Side-chain swaps in a minibinder against the Rho RNA-binding domain

The target is the RNA-binding domain of transcription termination factor Rho from Salmonella typhi.

Target sequence: DIFGDGVLEILQDGFGFLRSADSSYLAGPDDIYVSPSQIRRFNLRTGDTISGKIRPPKEGERYFALLKVNEVNYDK

The starting binder is a helical miniprotein of 84 residues: SKRIIEKYKQILELALKDKNYTPEQKKIARKLLKKLDNGELDDDIEFQIIQLFFTVAEGLPEPTEFVKKQKKLLREVVKEMAQQ

Computed backbone of the complex, before any changes:
Amino acid sequence: DIFGDGVLEILQDGFGFLRSADSSYLAGPDDIYVSPSQIRRFNLRTGDTISGKIRPPKEGERYFALLKVNEVNYDK
Amino acid sequence: SKRIIEKYKQILELALKDKNYTPEQKKIARKLLKKLDNGELDDDIEFQIIQLFFTVAEGLPEPTEFVKKQKKLLREVVKEMAQQ
């Protein structure tokens, strides 16, 4: 299993990215995609710290994707 | 929800009409459409749909009419989710 973490930024379109401290929280290729369904299900907000299981990009994709939320703001 | 699936199908149908998608990207769009036709929608399918159109949109100097429609449809999906 592959795991990742970052600080969520929800975009105007309704999906988001986990941004990392290593990139000073700027947009970049290491960002982790977060789906609208996950944002709704876990009531996620911009600024939340999220960690969980991720997967690498599939064919035609640019970013890793968040598969499972393990912690939100260090709560399990 | 059936309404959410229909909106994601419309996003993919717009991709098939848009010249900015490569033949390989359109092949992916068709595979995802088939899954949605079978009622299959999960977080991973949603990721694939959104990443497909977003990566094309990011590569454009300005949004095309197809991209604008896709973004509107995604906002409608988000609104529909808030009503559930």

The site on the target has an aromatic center, Phe15, Phe17 and Tyr33, beside Pro36. Around it lie Asp13, a helix bearing Arg40 and Arg41, and a loop from Lys58 to Phe64. The binder meets it mainly with helices 3 and 4. All structures and outcomes here are computed predictions, untested by experiment. Each round makes swaps in the reference, the best design so far.

Round 1. Assuming the binder acquires Asp44 to Glu and Gln51 to Asp, both in helix 3, the complex is predicted to be more stable. Glu44 keeps the salt bridges to target Arg55 and Lys58. Asp51 trades a hydrogen bond to the target's Tyr63 backbone for one to Tyr33. Both acids sit near the like charge of target Glu61, so the contacts do not clearly explain the gain. Both swaps enter the reference.

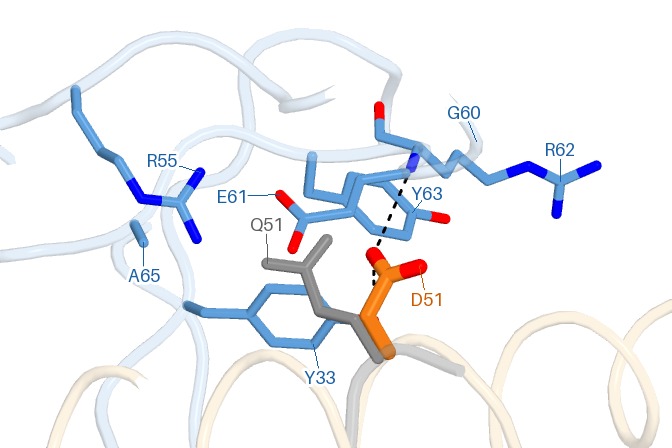
Gln51 to Asp near target Tyr33, Glu61 and Arg62, with the old side chain gray, the new one orange and target residues blue. Only one of the repeated predictions is pictured each time, with dashes for its possible hydrogen bonds; only those that persist from model to model count as bonds in the text.

Round 2. Predicted binding after Phe47 to Ala, in helix 3, is better than that of the reference. The ring lay against target Tyr33, Val34, Ser35, Gln38, Ala65 and Leu66, whereas alanine reaches only Tyr33. Binder Glu46 now meets target Pro36, and binder Gln48 meets target Lys58, so removing bulk may let the helix settle. Ala47 is carried forward.

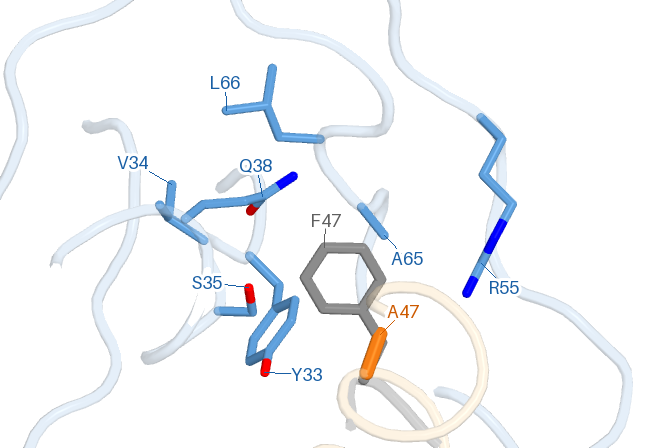
Phe47 to Ala near target Tyr33, Ser35 and Gln38.

Round 3. Checked Ile50 to Val in silico; looks like a downgrade. This helix 3 residue stays against target Phe15 and Tyr33 but, one carbon shorter, no longer reaches Pro36. That probably leaves a gap in the hydrophobic center. Ile50 stays.

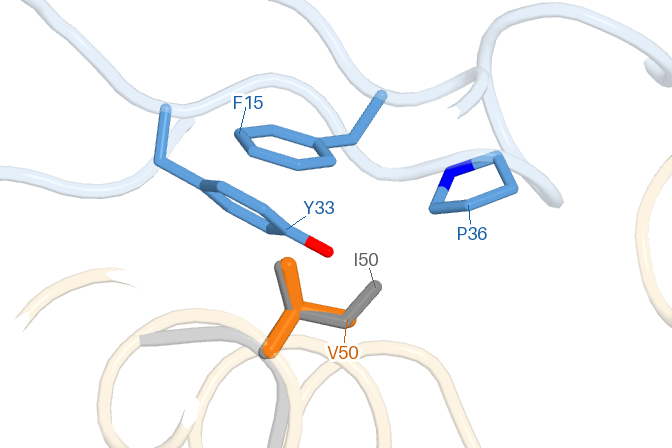
Ile50 to Val near target Phe15, Tyr33 and Pro36.

Round 4. On this prediction, Asp51 to Gly with Phe54 to Trp would leave binding about the same. Glycine gives up hydrogen bonds to the target's Arg62 and Tyr63 backbone, while binder Thr55 forms new ones with that loop, perhaps compensating. One turn along helix 3, Trp54 still covers target Leu11, Phe15 and Phe17 but loses Tyr63. Neither swap is kept.

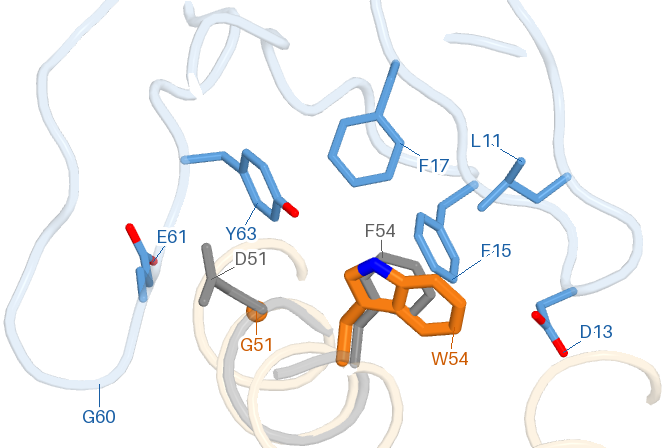
Phe54 to Trp and Asp51 to Gly near target Phe15, Phe17 and Glu61.

Round 5. Evaluated Ile28 to Ser in helix 2 with Val78 to Met in helix 4. This design is predicted to bind far more weakly than the reference. Position 28 only grazes the target either way, and Met78 meets target Gly14 and Pro36 as valine did. The salt bridge from binder Lys71 to target Asp13 disappears. The longer methionine may displace helix 4, though neither swap is isolated. Both are dropped.

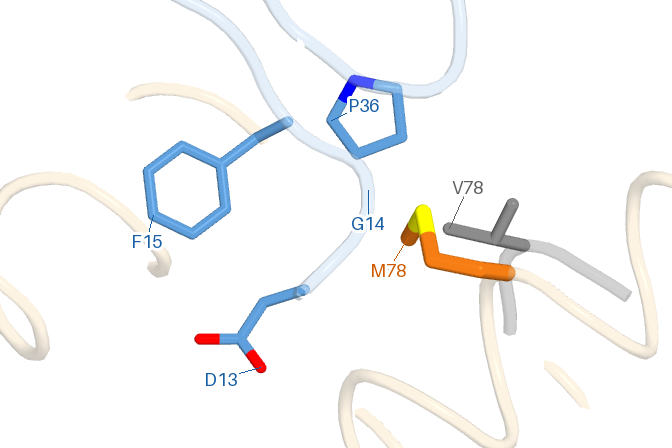
Val78 to Met near target Gly14 and Pro36.

Round 6. Assuming the binder takes Asp51 to Gln and Met81 to Ile, the complex is expected to be more stable. The restored glutamine removes a negative charge beside target Glu61, keeps the hydrogen bonds to the loop backbone and adds contact with Tyr33 and Tyr63. In helix 4, Ile81 rests on target Pro36 and Arg40, where methionine lay on Pro36 and Ser37. Either swap could supply the gain, and both join the reference.

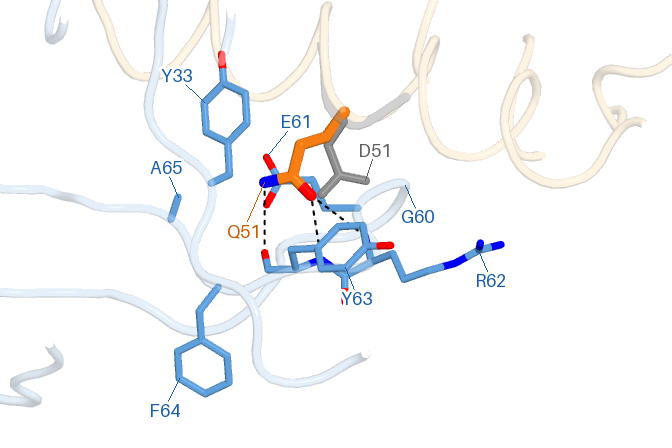
Asp51 to Gln near target Tyr33, Glu61, Arg62 and Tyr63.

Round 7. Modelled binding after Ile28 to Tyr and Glu58 to Thr is on par with the reference. Tyr28 adds a hydrogen bond to the backbone of target Glu59. In helix 3, Thr58 loses glutamate's salt bridge to target Arg62 and hydrogen bond to Tyr63. Gain and loss may cancel, or both may be minor. The reference is unchanged.

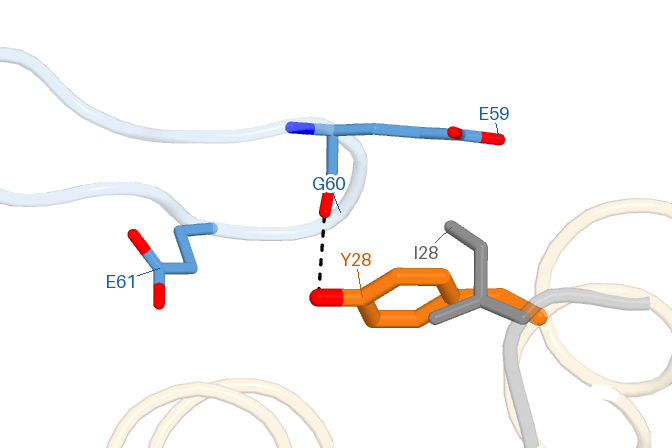
Ile28 to Tyr near target Glu59, Gly60 and Glu61.

Round 8. Checked Gln51 to Lys with Leu74 to Asn in silico; looks like a large downgrade. The binder cannot be placed reliably, so its new contacts are unknown. In the reference, Gln51 holds the target's loop backbone and Leu74, in helix 4, leans on target Asp13 and Phe15. Losing the amide, the hydrophobic contact or both could be responsible. The pair is discarded.

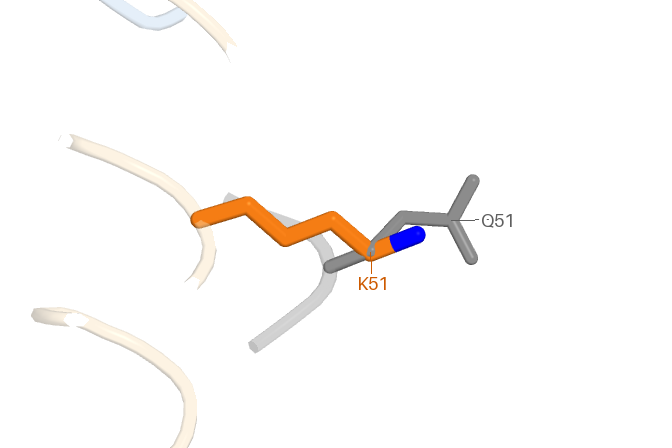
Gln51 to Lys, with the old binder laid onto the new pose.

Round 9. On this prediction, Asp43 to Thr with Leu74 to His would make binding far weaker. Thr43, in helix 3, loses the salt bridge to target Arg41, while His74 leaves target Phe15 and only brushes Asp13. Binder Glu46 also loses hydrogen bonds to target Ser35 and the Ser37 backbone. Both helices seem to loosen, and the reference stands.

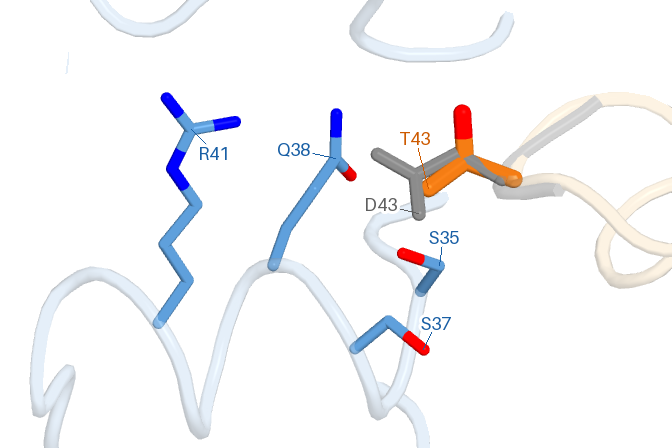
Asp43 to Thr near target Ser35, Ser37 and Arg41.

Round 10. Evaluated Asp43 to Lys with Gln51 to Asn. Computed binding is much weaker than that of the reference. Lys43 reverses the charge that paired with target Arg41. Asn51 still bonds to the target's loop backbone and adds a hydrogen bond to Glu61, but the shorter amide misses Tyr33. Either loss may matter, and neither swap is kept.

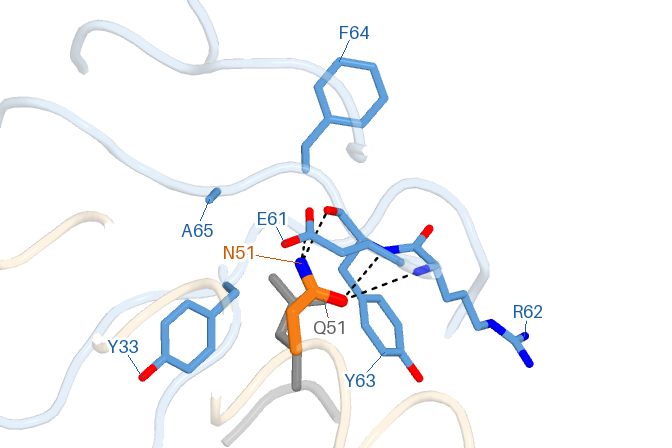
Gln51 to Asn near target Tyr33, Glu61 and Tyr63.

Round 11. Assuming the binder acquires Ile28 to Val, the modelled complex is about as stable as before. Valine touches target Glu59 as isoleucine does, suggesting that the extra carbon does little at this edge of the site. Ile28 stays.

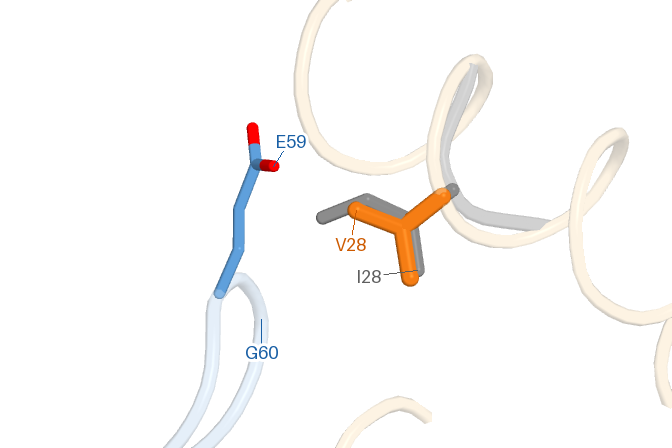
Ile28 to Val near target Glu59 and Gly60.

Round 12. Predicted binding after Val78 to Ser is level with the reference. Serine loses target Pro36 but remains against Gly14 and hydrogen bonds to the Asp13 backbone. A small polar side chain apparently makes up for the lost hydrophobic contact. Val78 is retained.

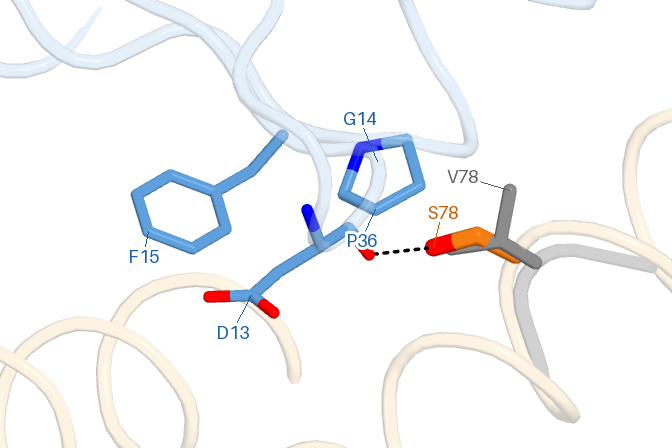
Val78 to Ser near target Asp13, Gly14 and Pro36.

Round 13. Checked Asp43 to Ser with Phe54 to Tyr in silico; looks like a wash. Ser43 exchanges the salt bridge to target Arg41 for contact with Gln38 and a hydrogen bond from its own backbone to Ser35. Tyr54 keeps target Phe15 and bonds to Asp13, but leaves Leu11, Phe17 and Tyr63. The salt bridge thus seems dispensable, at least in this pairing. The reference holds.

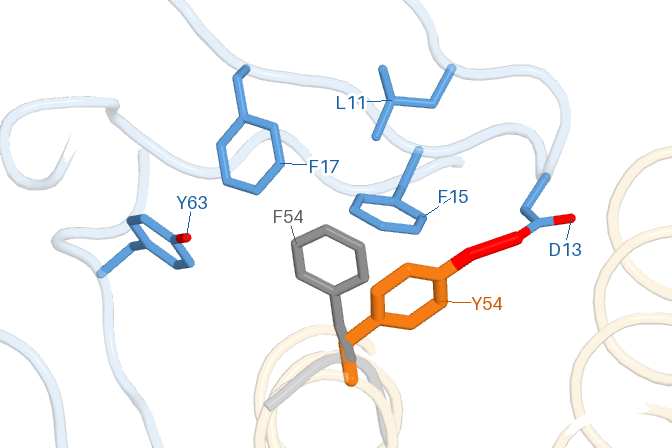
Phe54 to Tyr near target Asp13, Phe15 and Phe17.

Round 14. On this prediction, Gln51 to Asn with Ile81 to Met would weaken binding greatly. Asn51 again misses target Tyr33, and this time also loses the bond to the Arg62 backbone. Met81 resumes the contacts it had in earlier references, so suspicion falls on asparagine, although it is not tested alone. Both swaps are dropped.

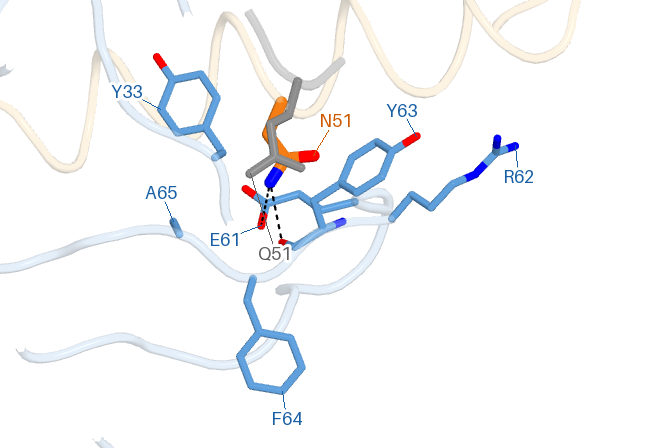
Gln51 to Asn near target Tyr33, Arg62 and Tyr63.

Round 15. Evaluated Ile81 to Leu. This design is expected to bind about as strongly as the reference. Leucine covers the same target residues, Pro36 and Arg40, and adds a backbone hydrogen bond to the latter. The exact branching seems unimportant here, and Ile81 stays.

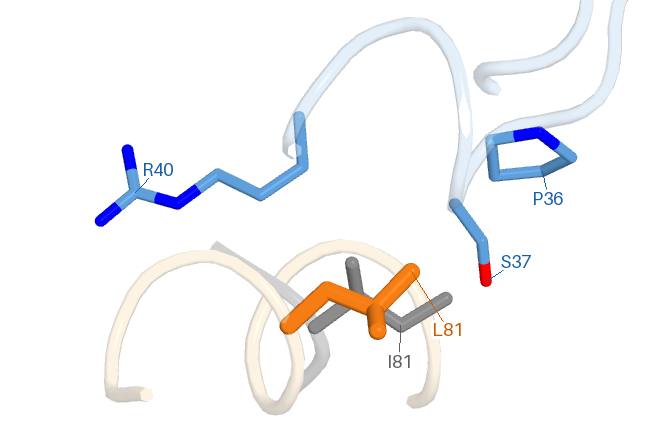
Ile81 to Leu near target Pro36, Ser37 and Arg40.

Round 16. Assuming helix 3 takes Gln51 to Arg and Thr55 to Asn, the complex is predicted to be far less stable. Arg51 still lies against target Tyr33, Glu61 and Tyr63, but without glutamine's bonds to the loop backbone. Asn55 bonds to target Gly60 and Arg62, which threonine hardly reached, yet binder Phe54 comes off target Leu11 and Phe17. The new bonds apparently cannot repay these losses. Neither swap is adopted.

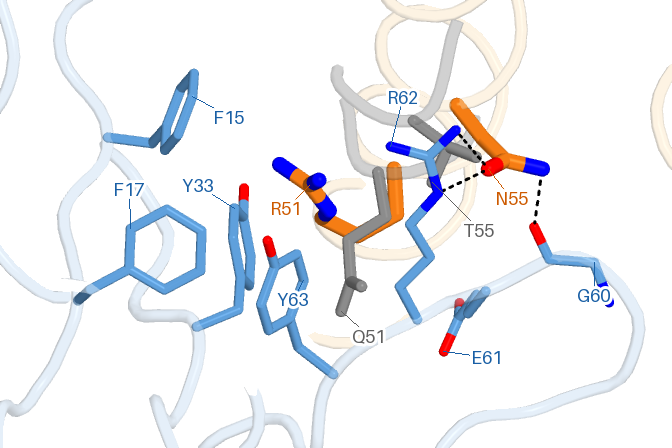
Gln51 to Arg and Thr55 to Asn near target Tyr33, Gly60 and Arg62.

Round 17. Computed binding after Ala47 to Phe is far worse than that of the reference. The ring regains its broad footprint, including target Val34, Gln38 and Leu66, while binder Gln48 loses target Lys58 and binder Ile28 loses target Glu59. This mirrors round 2 and suggests that the ring props the binder away from the loop. Ala47 stays.

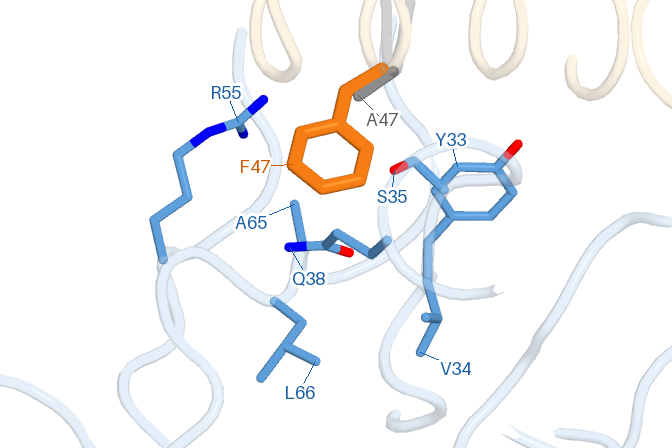
Ala47 to Phe near target Tyr33, Val34, Gln38 and Leu66.

Round 18. Checked Leu74 to Arg in silico; looks like a major downgrade. Arginine forms a salt bridge with target Asp13 but abandons Phe15, and binder Lys71 loses its own bridge to that aspartate. The swap probably just replaces one ion pair with another at the cost of a hydrophobic contact. Leu74 stays.

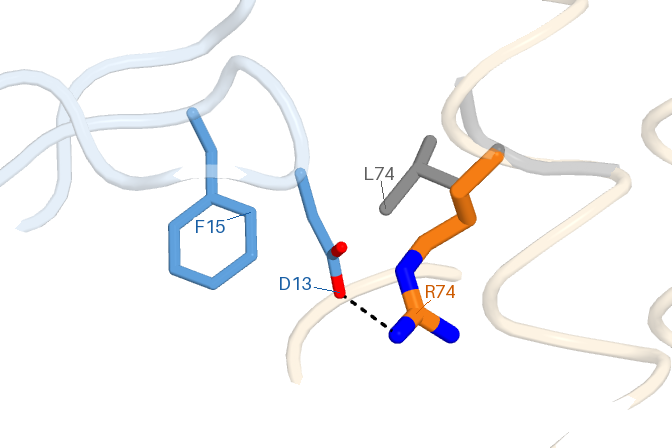
Leu74 to Arg near target Asp13 and Phe15.

The best design is the reference from round 6, carrying Asp44 to Glu, Phe47 to Ala and Met81 to Ile. It is predicted to bind far better than the start, with a confidently modelled interface.

Final sequence: SKRIIEKYKQILELALKDKNYTPEQKKIARKLLKKLDNGELDDEIEAQIIQLFFTVAEGLPEPTEFVKKQKKLLREVVKEIAQQ

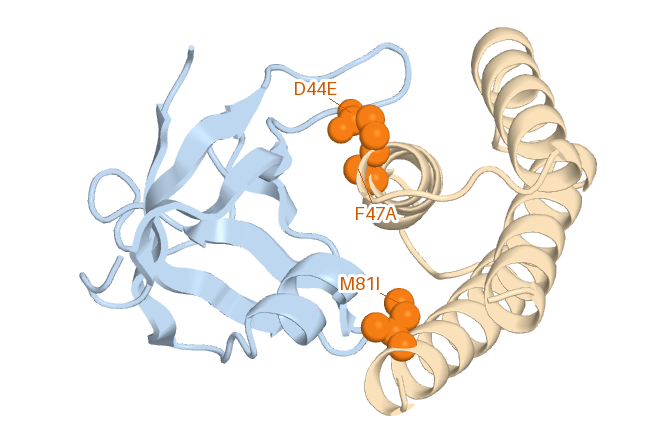
The final complex, with the target pale blue, the binder pale orange and side chains that differ from the start as orange spheres.

For this target, the predictions favor hydrophobic cover over Phe15, Tyr33 and Pro36, supplied by binder Ile50, an aromatic ring at 54, Leu74, and isoleucine or leucine at 81. Binder position 47 does better small, even though a ring touches more of the target. At 51 they favor glutamine, which reaches both target Tyr33 and the backbone of Arg62 and Tyr63.

Around that center, the favored design pairs binder Asp43, Glu44 and Glu58 with the target's basic residues, binder Glu46 with target Ser35 and Ser37, and binder Lys71 and Arg75 with target Asp13. The binder tolerates valine at 28 and serine at 78. Single swaps argue against Phe47, Val50 and Arg74. Paired swaps argue, less certainly, against asparagine or a positive charge at 51, other polar residues at 74, lysine at 43 and methionine at 78.